# Mutating a minibinder against a Nudix hydrolase domain

The target is a Nudix hydrolase domain-containing protein from Bacilli.

Target sequence: MNYTKNNGYAFLDFLVVHEDEMNDYPPLAGSFAVLICSGKYLICYNIWREQWELPAGQREEHETPKQCAIRELYEETGQTINDLAFRGLLKVKNISSGLVKFNPVYAAHIEKLQPFRKNDETSGIKLWDLYETIGWIDEIDCKLLNYVK

Starting binder sequence: QESAEDEHVREELLRRFFRILREVEESGGADENLEEIKEQMQEAIDEFARENGGSPANKEFVEILREIIEQSKNFEELLEAIRALYAQRRY

Folding the sequences together gives this model.
Amino acid sequence: MNYTKNNGYAFLDFLVVHEDEMNDYPPLAGSFAVLICSGKYLICYNIWREQWELPAGQREEHETPKQCAIRELYEETGQTINDLAFRGLLKVKNISSGLVKFNPVYAAHIEKLQPFRKNDETSGIKLWDLYETIGWIDEIDCKLLNYVK
Amino acid sequence: QESAEDEHVREELLRRFFRILREVEESGGADENLEEIKEQMQEAIDEFARENGGSPANKEFVEILREIIEQSKNFEELLEAIRALYAQRRY
């Protein structure tokens, strides 16, 4: 059994919608990148949150949700990829404020993991099968991975 | 109203806090230096407020940070409160 860490948000749903319908779901928040290699999911260890998590982050100015996912993936893991496929929207609720947000989720299958890129936010990467014991993992990310193939 | 740039500057302040806290944790004596740590954090907050204080969201963020600093009784409480605030900002 893995330990999950809740960071103040509730998982509400994962919505399978068309990418061109995304702007019908305000507010759009940060993008998630899900890489799948040999049937396992790429996760990274965040040194500030002290947990395993998916590559993700907020859009920069003039950035599309897809560009954001690609950039965050590279920055936090060193994985370079030309394109990611839109999979849907992660719907979450801030438990304290009640605010609901929608996070674009992108994915790709890769044949080989590229080397980890040293950075100021994460300390390593791992391919995770959802069952092996790894320590603390973000609760929302753990739930999300049940929906992404 | 609120831009991605506003969120980025708040995240950068939290990262600056983590660098201060981590350096002290690695050197030992964290509770003995708590008031000095809080002073350094207040100075960073004051600078942030001067540069970014025109935004209502940034003003609220500053208020939250000052409350955390005032209420934390020891290094562990301070670190965990900052970590919790940072953890909420990835969604």
């Amino acid at each position: 059994m893995n330990y999950t860490k809740n960071n103040g948000y509730a998982f509400l749903d994962f919505l399978v919608v068309h990418e061109d319908e995304m702007n019908d779901y305000p507010p759009l928040a940060g993008s998630f990148a899900v890489l799948i290699c040999s049937g396992k999911y790429l996760i990274c260890y965040n040194i500030w949150r002290e947990q395993w998590e998916l590559p993700a982050g907020q859009r920069e100015e003039h950035e599309t949700p897809k560009q954001c996912a690609i950039r965050e993936l590279y920055e936090e893991t060193g994985q370079t990829i030309n394109d990611l496929a839109f999979r849907g929207l992660l719907k979450v609720k801030n438990i304290s404020s009640g605010l609901v947000k929608f996070n674009p989720v992108y994915a790709a299958h890769i044949e080989k993991l590229q080397p980890f890129r040293k950075n100021d936010e994460t300390s390593g990467i791992k391919l995770w099968d959802l069952y092996e014991t790894i320590g603390w993992i973000d609760e929302i990310d753990c739930k999300l991975l049940n929906y992404v193939k | 109203q609120e831009s991605a740039e506003d969120e980025h500057v708040r995240e950068e302040l939290l990262r600056r806090f983590f660098r201060i806290l981590r350096e002290v944790e690695e050197s030992g004596g964290a509770d003995e230096n708590l008031e000095e740590i809080k002073e350094q954090m207040q100075e960073a907050i004051d600078e942030f407020a001067r540069e970014n204080g025109g935004s209502p969201a940034n003003k609220e963020f500053v208020e939250i940070l000052r409350e955390i600093i005032e209420q934390s009784k020891n290094f562990e409480e301070l670190l965990e409160a900052i970590r919790a605030l940072y953890a909420q900002r990835r969604y």

Every structure and binding outcome here is a computed prediction, and none is measured.

## 1. E7D, R90M, Y91F

In the prediction, this variant looks like a far worse binder than the starting design, which remains the baseline. In the baseline, binder R90 forms salt bridges with target E53, D138 and D141, and binder Y91 hydrogen bonds to target D138. Methionine has no charge to offer these acids, a plausible cost. The variant cannot be placed reliably on the target, however, so there are no new contacts to check.

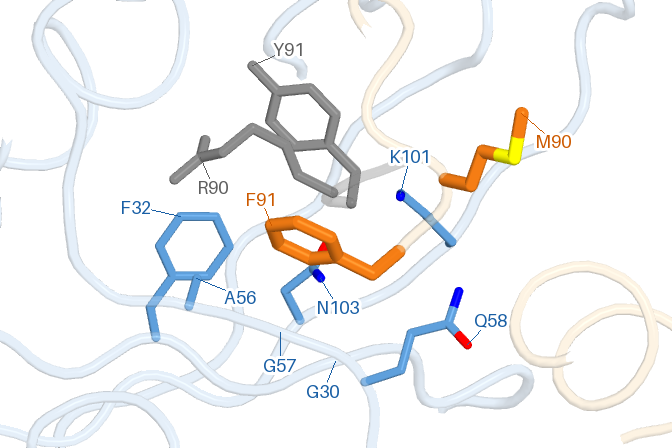
Binder Y91F and R90M near target F32, Q58 and K101, with old side chains in gray, new ones in orange and target residues in blue. Dashes in these pictures mark polar contacts in a single prediction; the description keeps to bonds found in a majority of the models.

## 2. H8Y, V9Y, E11D

Against the baseline, these mutations are predicted to give a better binder. On helix 1, binder H8 makes no lasting contact, whereas Y8 lies against the target's Q58–E60 loop and hydrogen bonds to its E60. Binder Y9 and D11 only graze the target, so Y8 is the likeliest contributor, though it is not tested alone. The variant becomes the baseline.

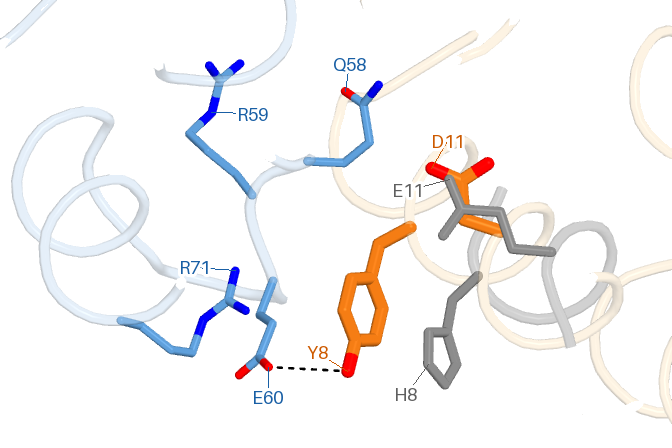
Binder H8Y and E11D with target Q58, R59, E60 and R71.

## 3. E5Y, R83K, R90E

For this target, the combination is computed to be unfavorable, and the baseline stays. Binder E90 gives up the salt bridges to target E53 and D141 and pairs with target K101 instead. Binder K83 keeps the bridge to target E50, and binder Y5 adds loop contacts. Reversing a charge beside an acidic patch may outweigh those additions.

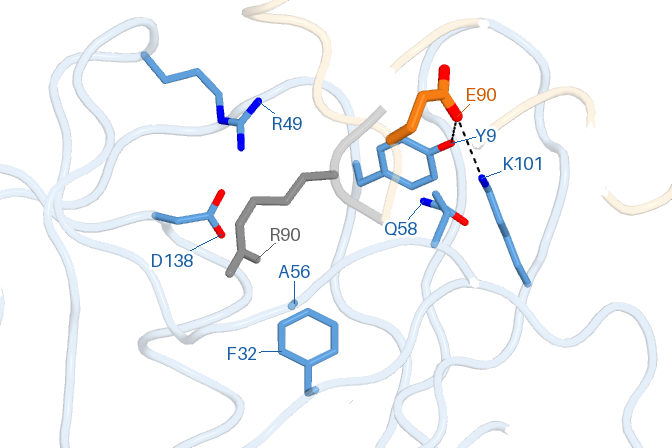
Binder R90E with target F32, R49, Q58, K101 and D138.

## 4. E7S, R22F, R90K

The predicted effect on binding is unfavorable, so the mutations are dropped. Binder S7 and F22 still touch target Q58 and W48, respectively. Binder K90 keeps the salt bridge to target D141 but not E53, and binder R83 loses its hydrogen bond to the target W48 backbone. The cost cannot be assigned to any one mutation.

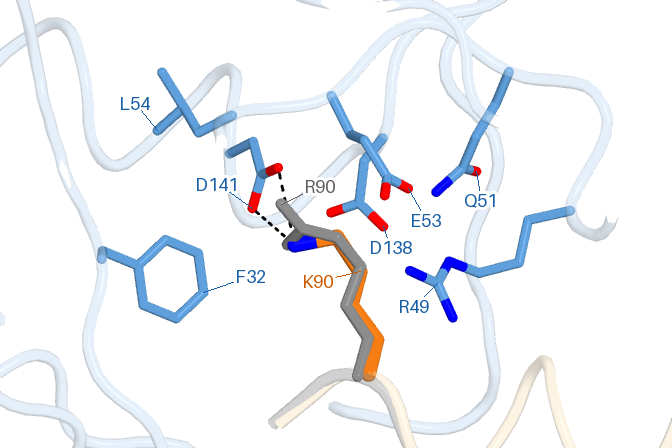
Binder R90K with target R49, E53, D138 and D141.

## 5. Y8H, F18I

As modelled, this variant looks like a worse binder than the baseline, which is kept. Returning binder position 8 to histidine removes its contact with target Q58 and its hydrogen bond to target E60. This suggests that a larger ring suits the loop, although binder I18, still against target W48, may share the blame.

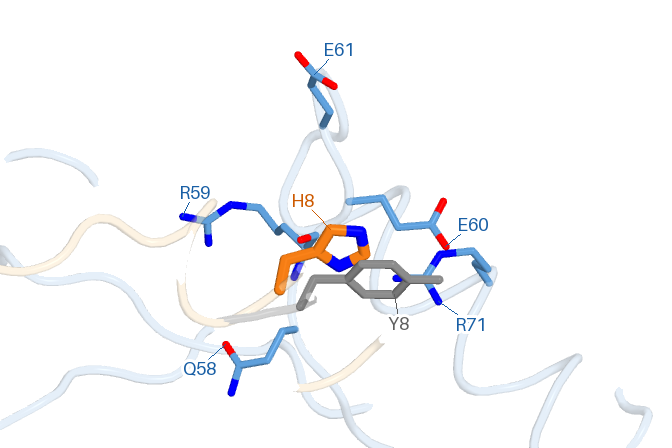
Binder Y8H with target Q58, R59, E60 and E61.

## 6. F18D, R90A, Y91R

These mutations are predicted to leave a far poorer binder than the baseline, and none is retained. No reliable bound arrangement emerges. In the baseline, binder F18 rests on target W48, and binder Y91 sits among target Y9, F32, L90, V92 and I140. Charges probably suit these hydrophobic surfaces badly, while binder A90 cannot form salt bridges.

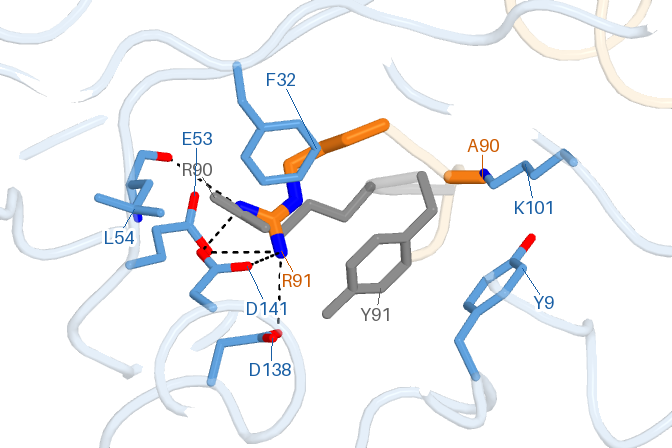
Binder Y91R and R90A with target Y9, F32, E53, D138 and D141.

## 7. Y8F, F18Y, R22Y

For this target, the set is computed to be strongly unfavorable, and the baseline holds. Binder F8 lacks the hydroxyl that tyrosine can offer target E60, and both new tyrosines replace residues that touch target W48. Crowding there is possible, but the binder's placement is too uncertain to reveal a cause.

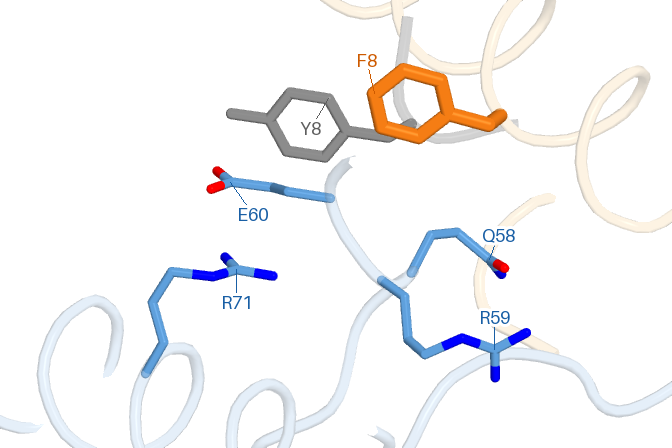
Binder Y8F with target Q58, R59, E60 and R71.

## 8. E5R, Q88N

The expected effect on binding is unfavorable, so the baseline is unchanged. Binder R5 removes a like-charge pairing with target E61 but forms no salt bridge. Binder N88 loses the backbone hydrogen bond from Q88 to target Y9 and only brushes that region, which may loosen the end of helix 4.

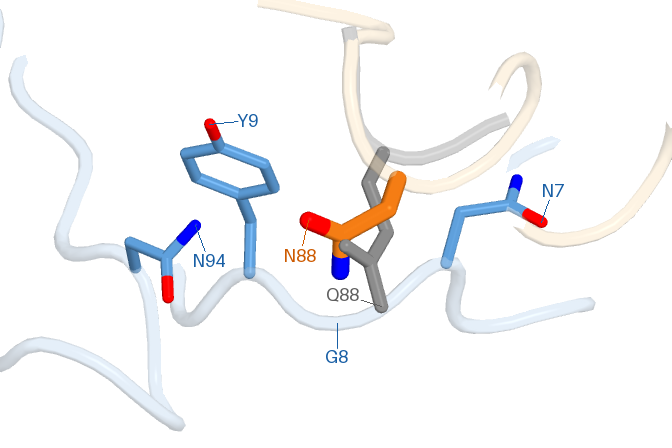
Binder Q88N with target N7, G8, Y9 and N94.

## 9. F18A, R83Y

In the prediction, this variant looks like a far worse binder than the baseline and is discarded. Both new residues touch target W48, but alanine offers little surface, and binder Y83 loses the salt bridge to target E50 and the hydrogen bond to the W48 backbone. Binder Y86 and R90 also lose packing, suggesting a wider shift.

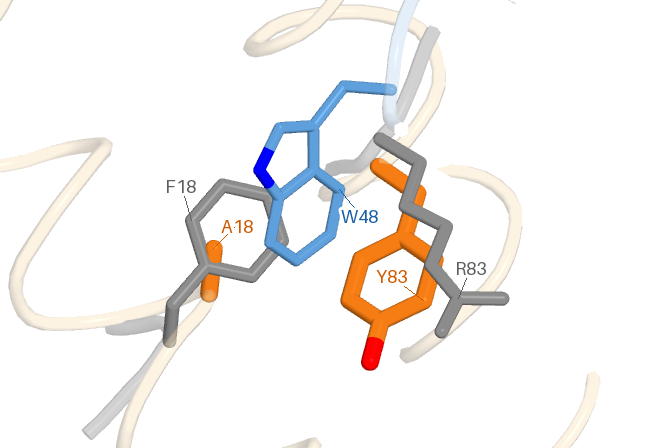
Binder R83Y and F18A beside target W48, with the old binder superimposed on the new pose.

## 10. A4P, R15K

Against the baseline, this pair is predicted to improve binding. Binder P4 touches target R59 as alanine does, and proline is often tolerated near the start of a helix. Binder K15 forms a salt bridge with target E121, which R15 only grazes, and binder Y91 gains a hydrogen bond to target D141. Either mutation could be responsible, and both enter the baseline.

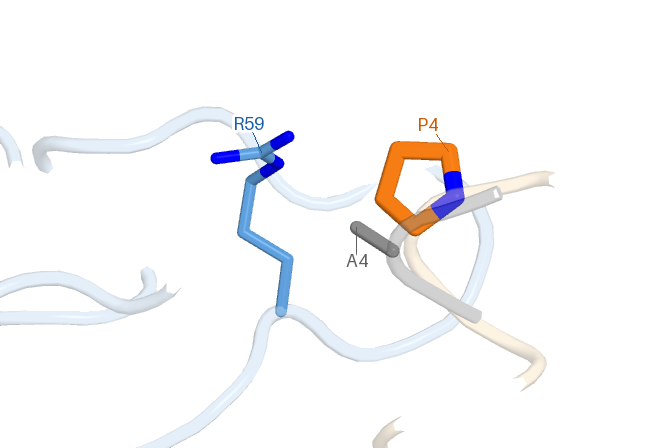
Binder A4P beside target R59.

## 11. E7L, Y9R, R22E

For this target, these mutations are computed to be strongly unfavorable and are not kept. Binder E22 still touches target W48 but loses the salt bridge from R22 to target D120, and an acid here may be repelled. Binder L7 and R9 make much the same contacts as their predecessors, while binder Y91 loses its bond to target D141.

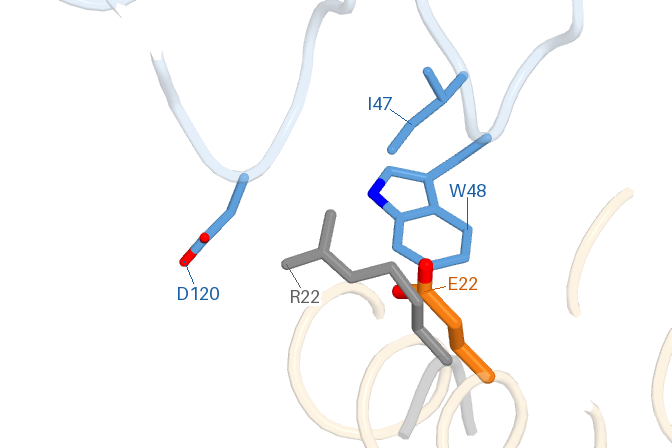
Binder R22E with target I47, W48 and D120.

## 12. F18W, R89Q, Y91F

The predicted effect on binding is strongly unfavorable, and the baseline stands. Binder F91 keeps its hydrophobic contacts but loses the hydrogen bonds to target D138 and D141. The bulky binder W18 reaches target I47 and D120, while binder R22 comes off target W48. Either disturbance could matter, despite a new backbone hydrogen bond from binder Q89 to target Q58.

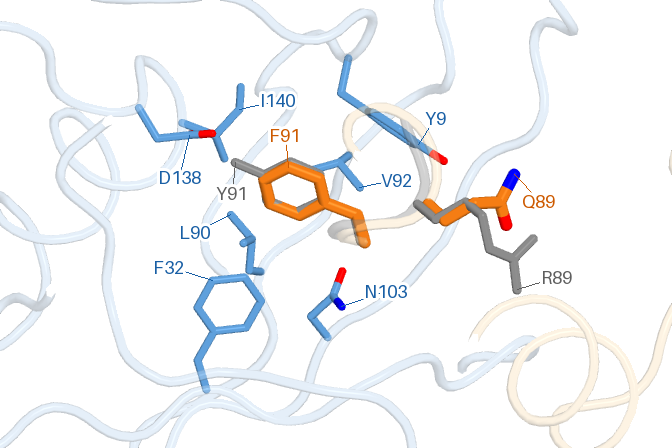
Binder Y91F and R89Q with target Y9, F32, D138 and I140.

## 13. F18L, R22T, I37L

As modelled, this variant looks like a better binder than the baseline and replaces it. Binder L18 keeps the contact with target W48, and binder T22 hydrogen bonds to that tryptophan, giving up the bridge to target D120. Binder K15 and R19 now touch it too, so smaller side chains may let helix 1 settle around the ring. Binder L37 has no lasting target contact, but an indirect contribution is possible.

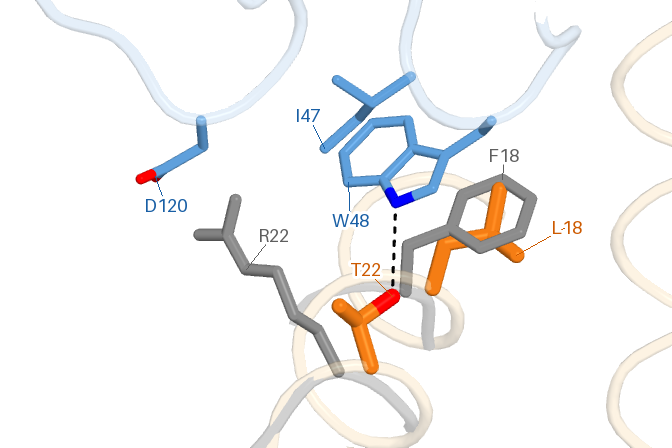
Binder R22T and F18L with target I47, W48 and D120.

## 14. R16T, I82V, R90K

These mutations are predicted to leave binding about unchanged, so the baseline stays. Binder positions 16 and 82 do not engage the target before or after. Binder K90 keeps a salt bridge only to target D141 but still lies against target E53 and D138. A positive charge in this patch seems to matter more than arginine's full network.

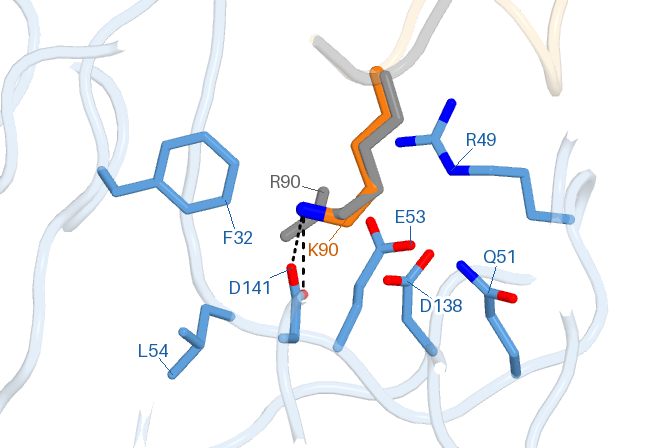
Binder R90K with target F32, E53, D138 and D141.

## 15. E7D, Q42R, A81G

For this target, the set has essentially no computed effect and is not adopted. Binder D7, though shorter than glutamate, preserves the contact with target Q58 and the salt bridge to target K101. Binder positions 42 and 81 stay out of the interface.

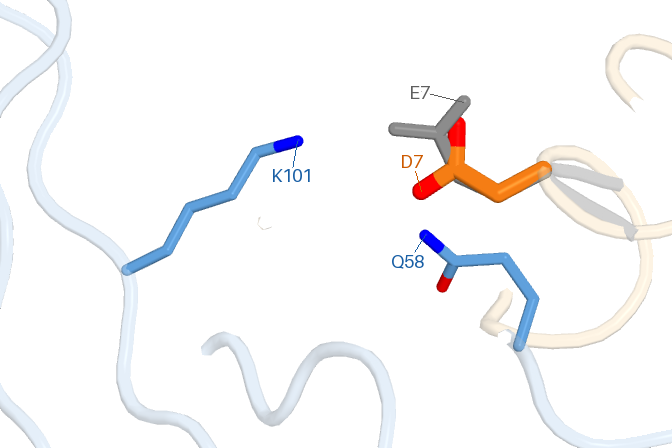
Binder E7D with target Q58 and K101.

## 16. E7D, R66N, R89Q

The expected effect on binding is roughly neutral, and the baseline is kept. Here binder D7 loses the bridge to target K101, while the backbone of binder Q89 gains a hydrogen bond to target Q58. These changes may cancel, or both may be minor. Binder N66 makes no lasting target contact.

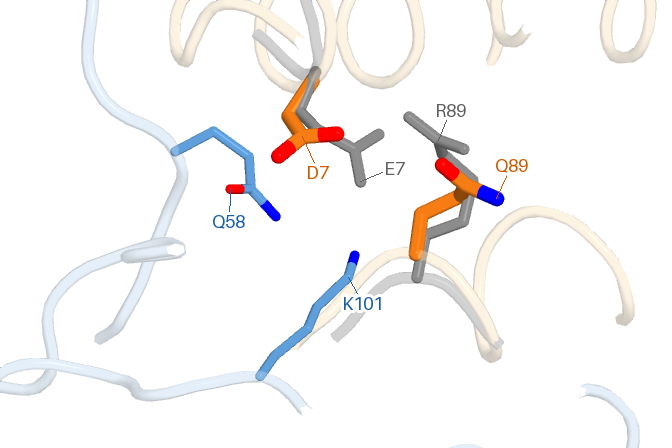
Binder E7D and R89Q with target Q58 and K101.

## 17. Y8R, Y86W, Q88M

In the prediction, this variant looks like a far worse binder than the baseline and is set aside. Binder R8 touches only E60 of the target loop, without the hydrogen bond. Binder W86 stays against target W48 and R49, but target E121 loses its bonds to binder positions 86 and 15. Binder M88 keeps its backbone bond to target Y9, so the other mutations are likelier causes.

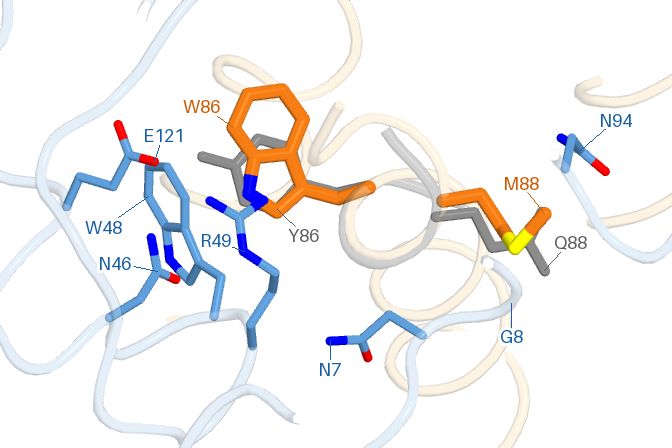
Binder Y86W and Q88M with target N7, W48, R49 and E121.

## 18. E7Y, Y8W, Y91I

These mutations are predicted to leave binding about the same, and the baseline remains. Binder W8 covers the same target loop as Y8, without the hydrogen bond, and binder Y7 loses the bridge to target K101. Binder I91 retains only contacts with target Y9 and I140. Binder A87 and R90 gain contacts, but these do not clearly explain why the losses cost so little.

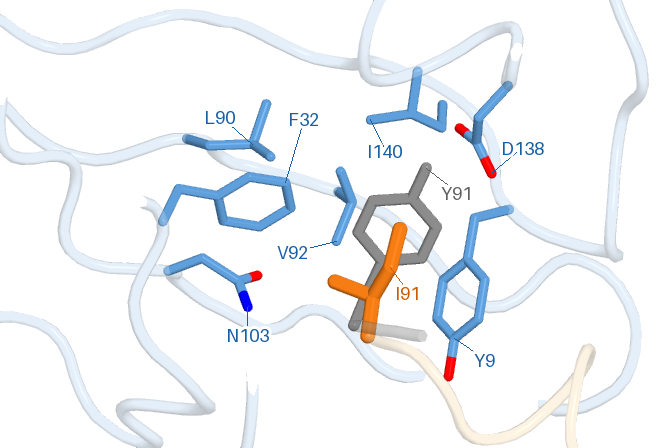
Binder Y91I with target Y9, F32, L90, V92 and I140.

## 19. R89Q, R90K

For this target, the pair is computed to be about neutral and is not carried forward. Binder K90 again keeps only the target D141 bridge of those that arginine makes, and binder Q89 bonds through its backbone to target Q58. This supports the inference that lysine can serve the acidic patch.

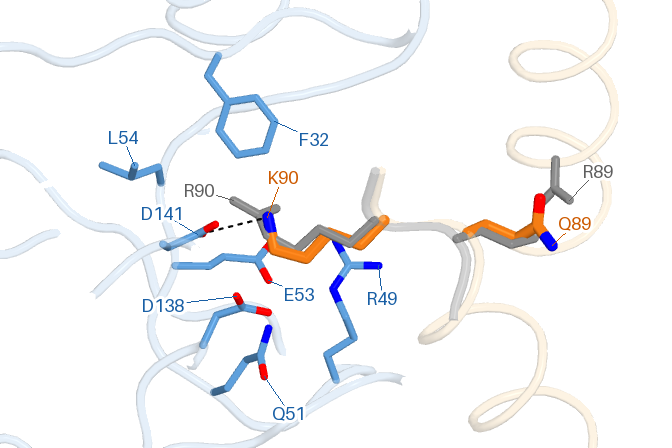
Binder R90K and R89Q with target R49, E53, D138 and D141.

## What the predictions favor

The best design is variant 13, which carries A4P, H8Y, V9Y, E11D, R15K, F18L, R22T and I37L. It is predicted to bind far better than the start, and its interface is modelled with confidence.

Final binder sequence: QESPEDEYYRDELLKRFLRILTEVEESGGADENLEELKEQMQEAIDEFARENGGSPANKEFVEILREIIEQSKNFEELLEAIRALYAQRRY

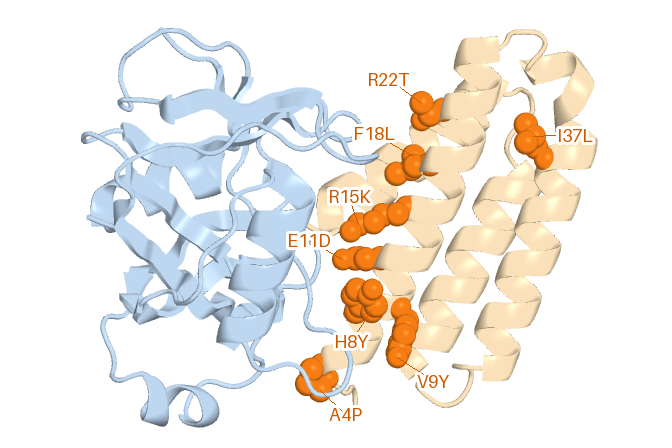
The final complex, with the target in pale blue, the binder in pale orange and side chains that differ from the start as orange spheres.

At the binder's tail, the predictions favor a positive side chain at position 90, facing target E53, D138 and D141. Arginine serves, and lysine matches it in the final background, whereas every variant with a neutral or acidic residue there fares worse. Binder Y91 combines hydrophobic packing with hydrogen bonds. It is not indispensable, since a variant with isoleucine holds level, although those with phenylalanine or arginine do badly.

On binder helix 1, they favor a large aromatic at position 8 against target Q58–E60, with tyrosine in the best design and tryptophan tolerated. Around target W48, they favor the moderately sized binder L18 and T22. Nearby, binder K15 and Y86 pair with target E121, and binder R83 with target E50. Binder positions 7 and 89 are more permissive.

The predictions argue against acids at binder positions 18, 22 and 90, very small or very bulky residues at 18, and trading polar bonds for bulk at 83 and 86. Because every variant combines mutations, each of these preferences remains an inference.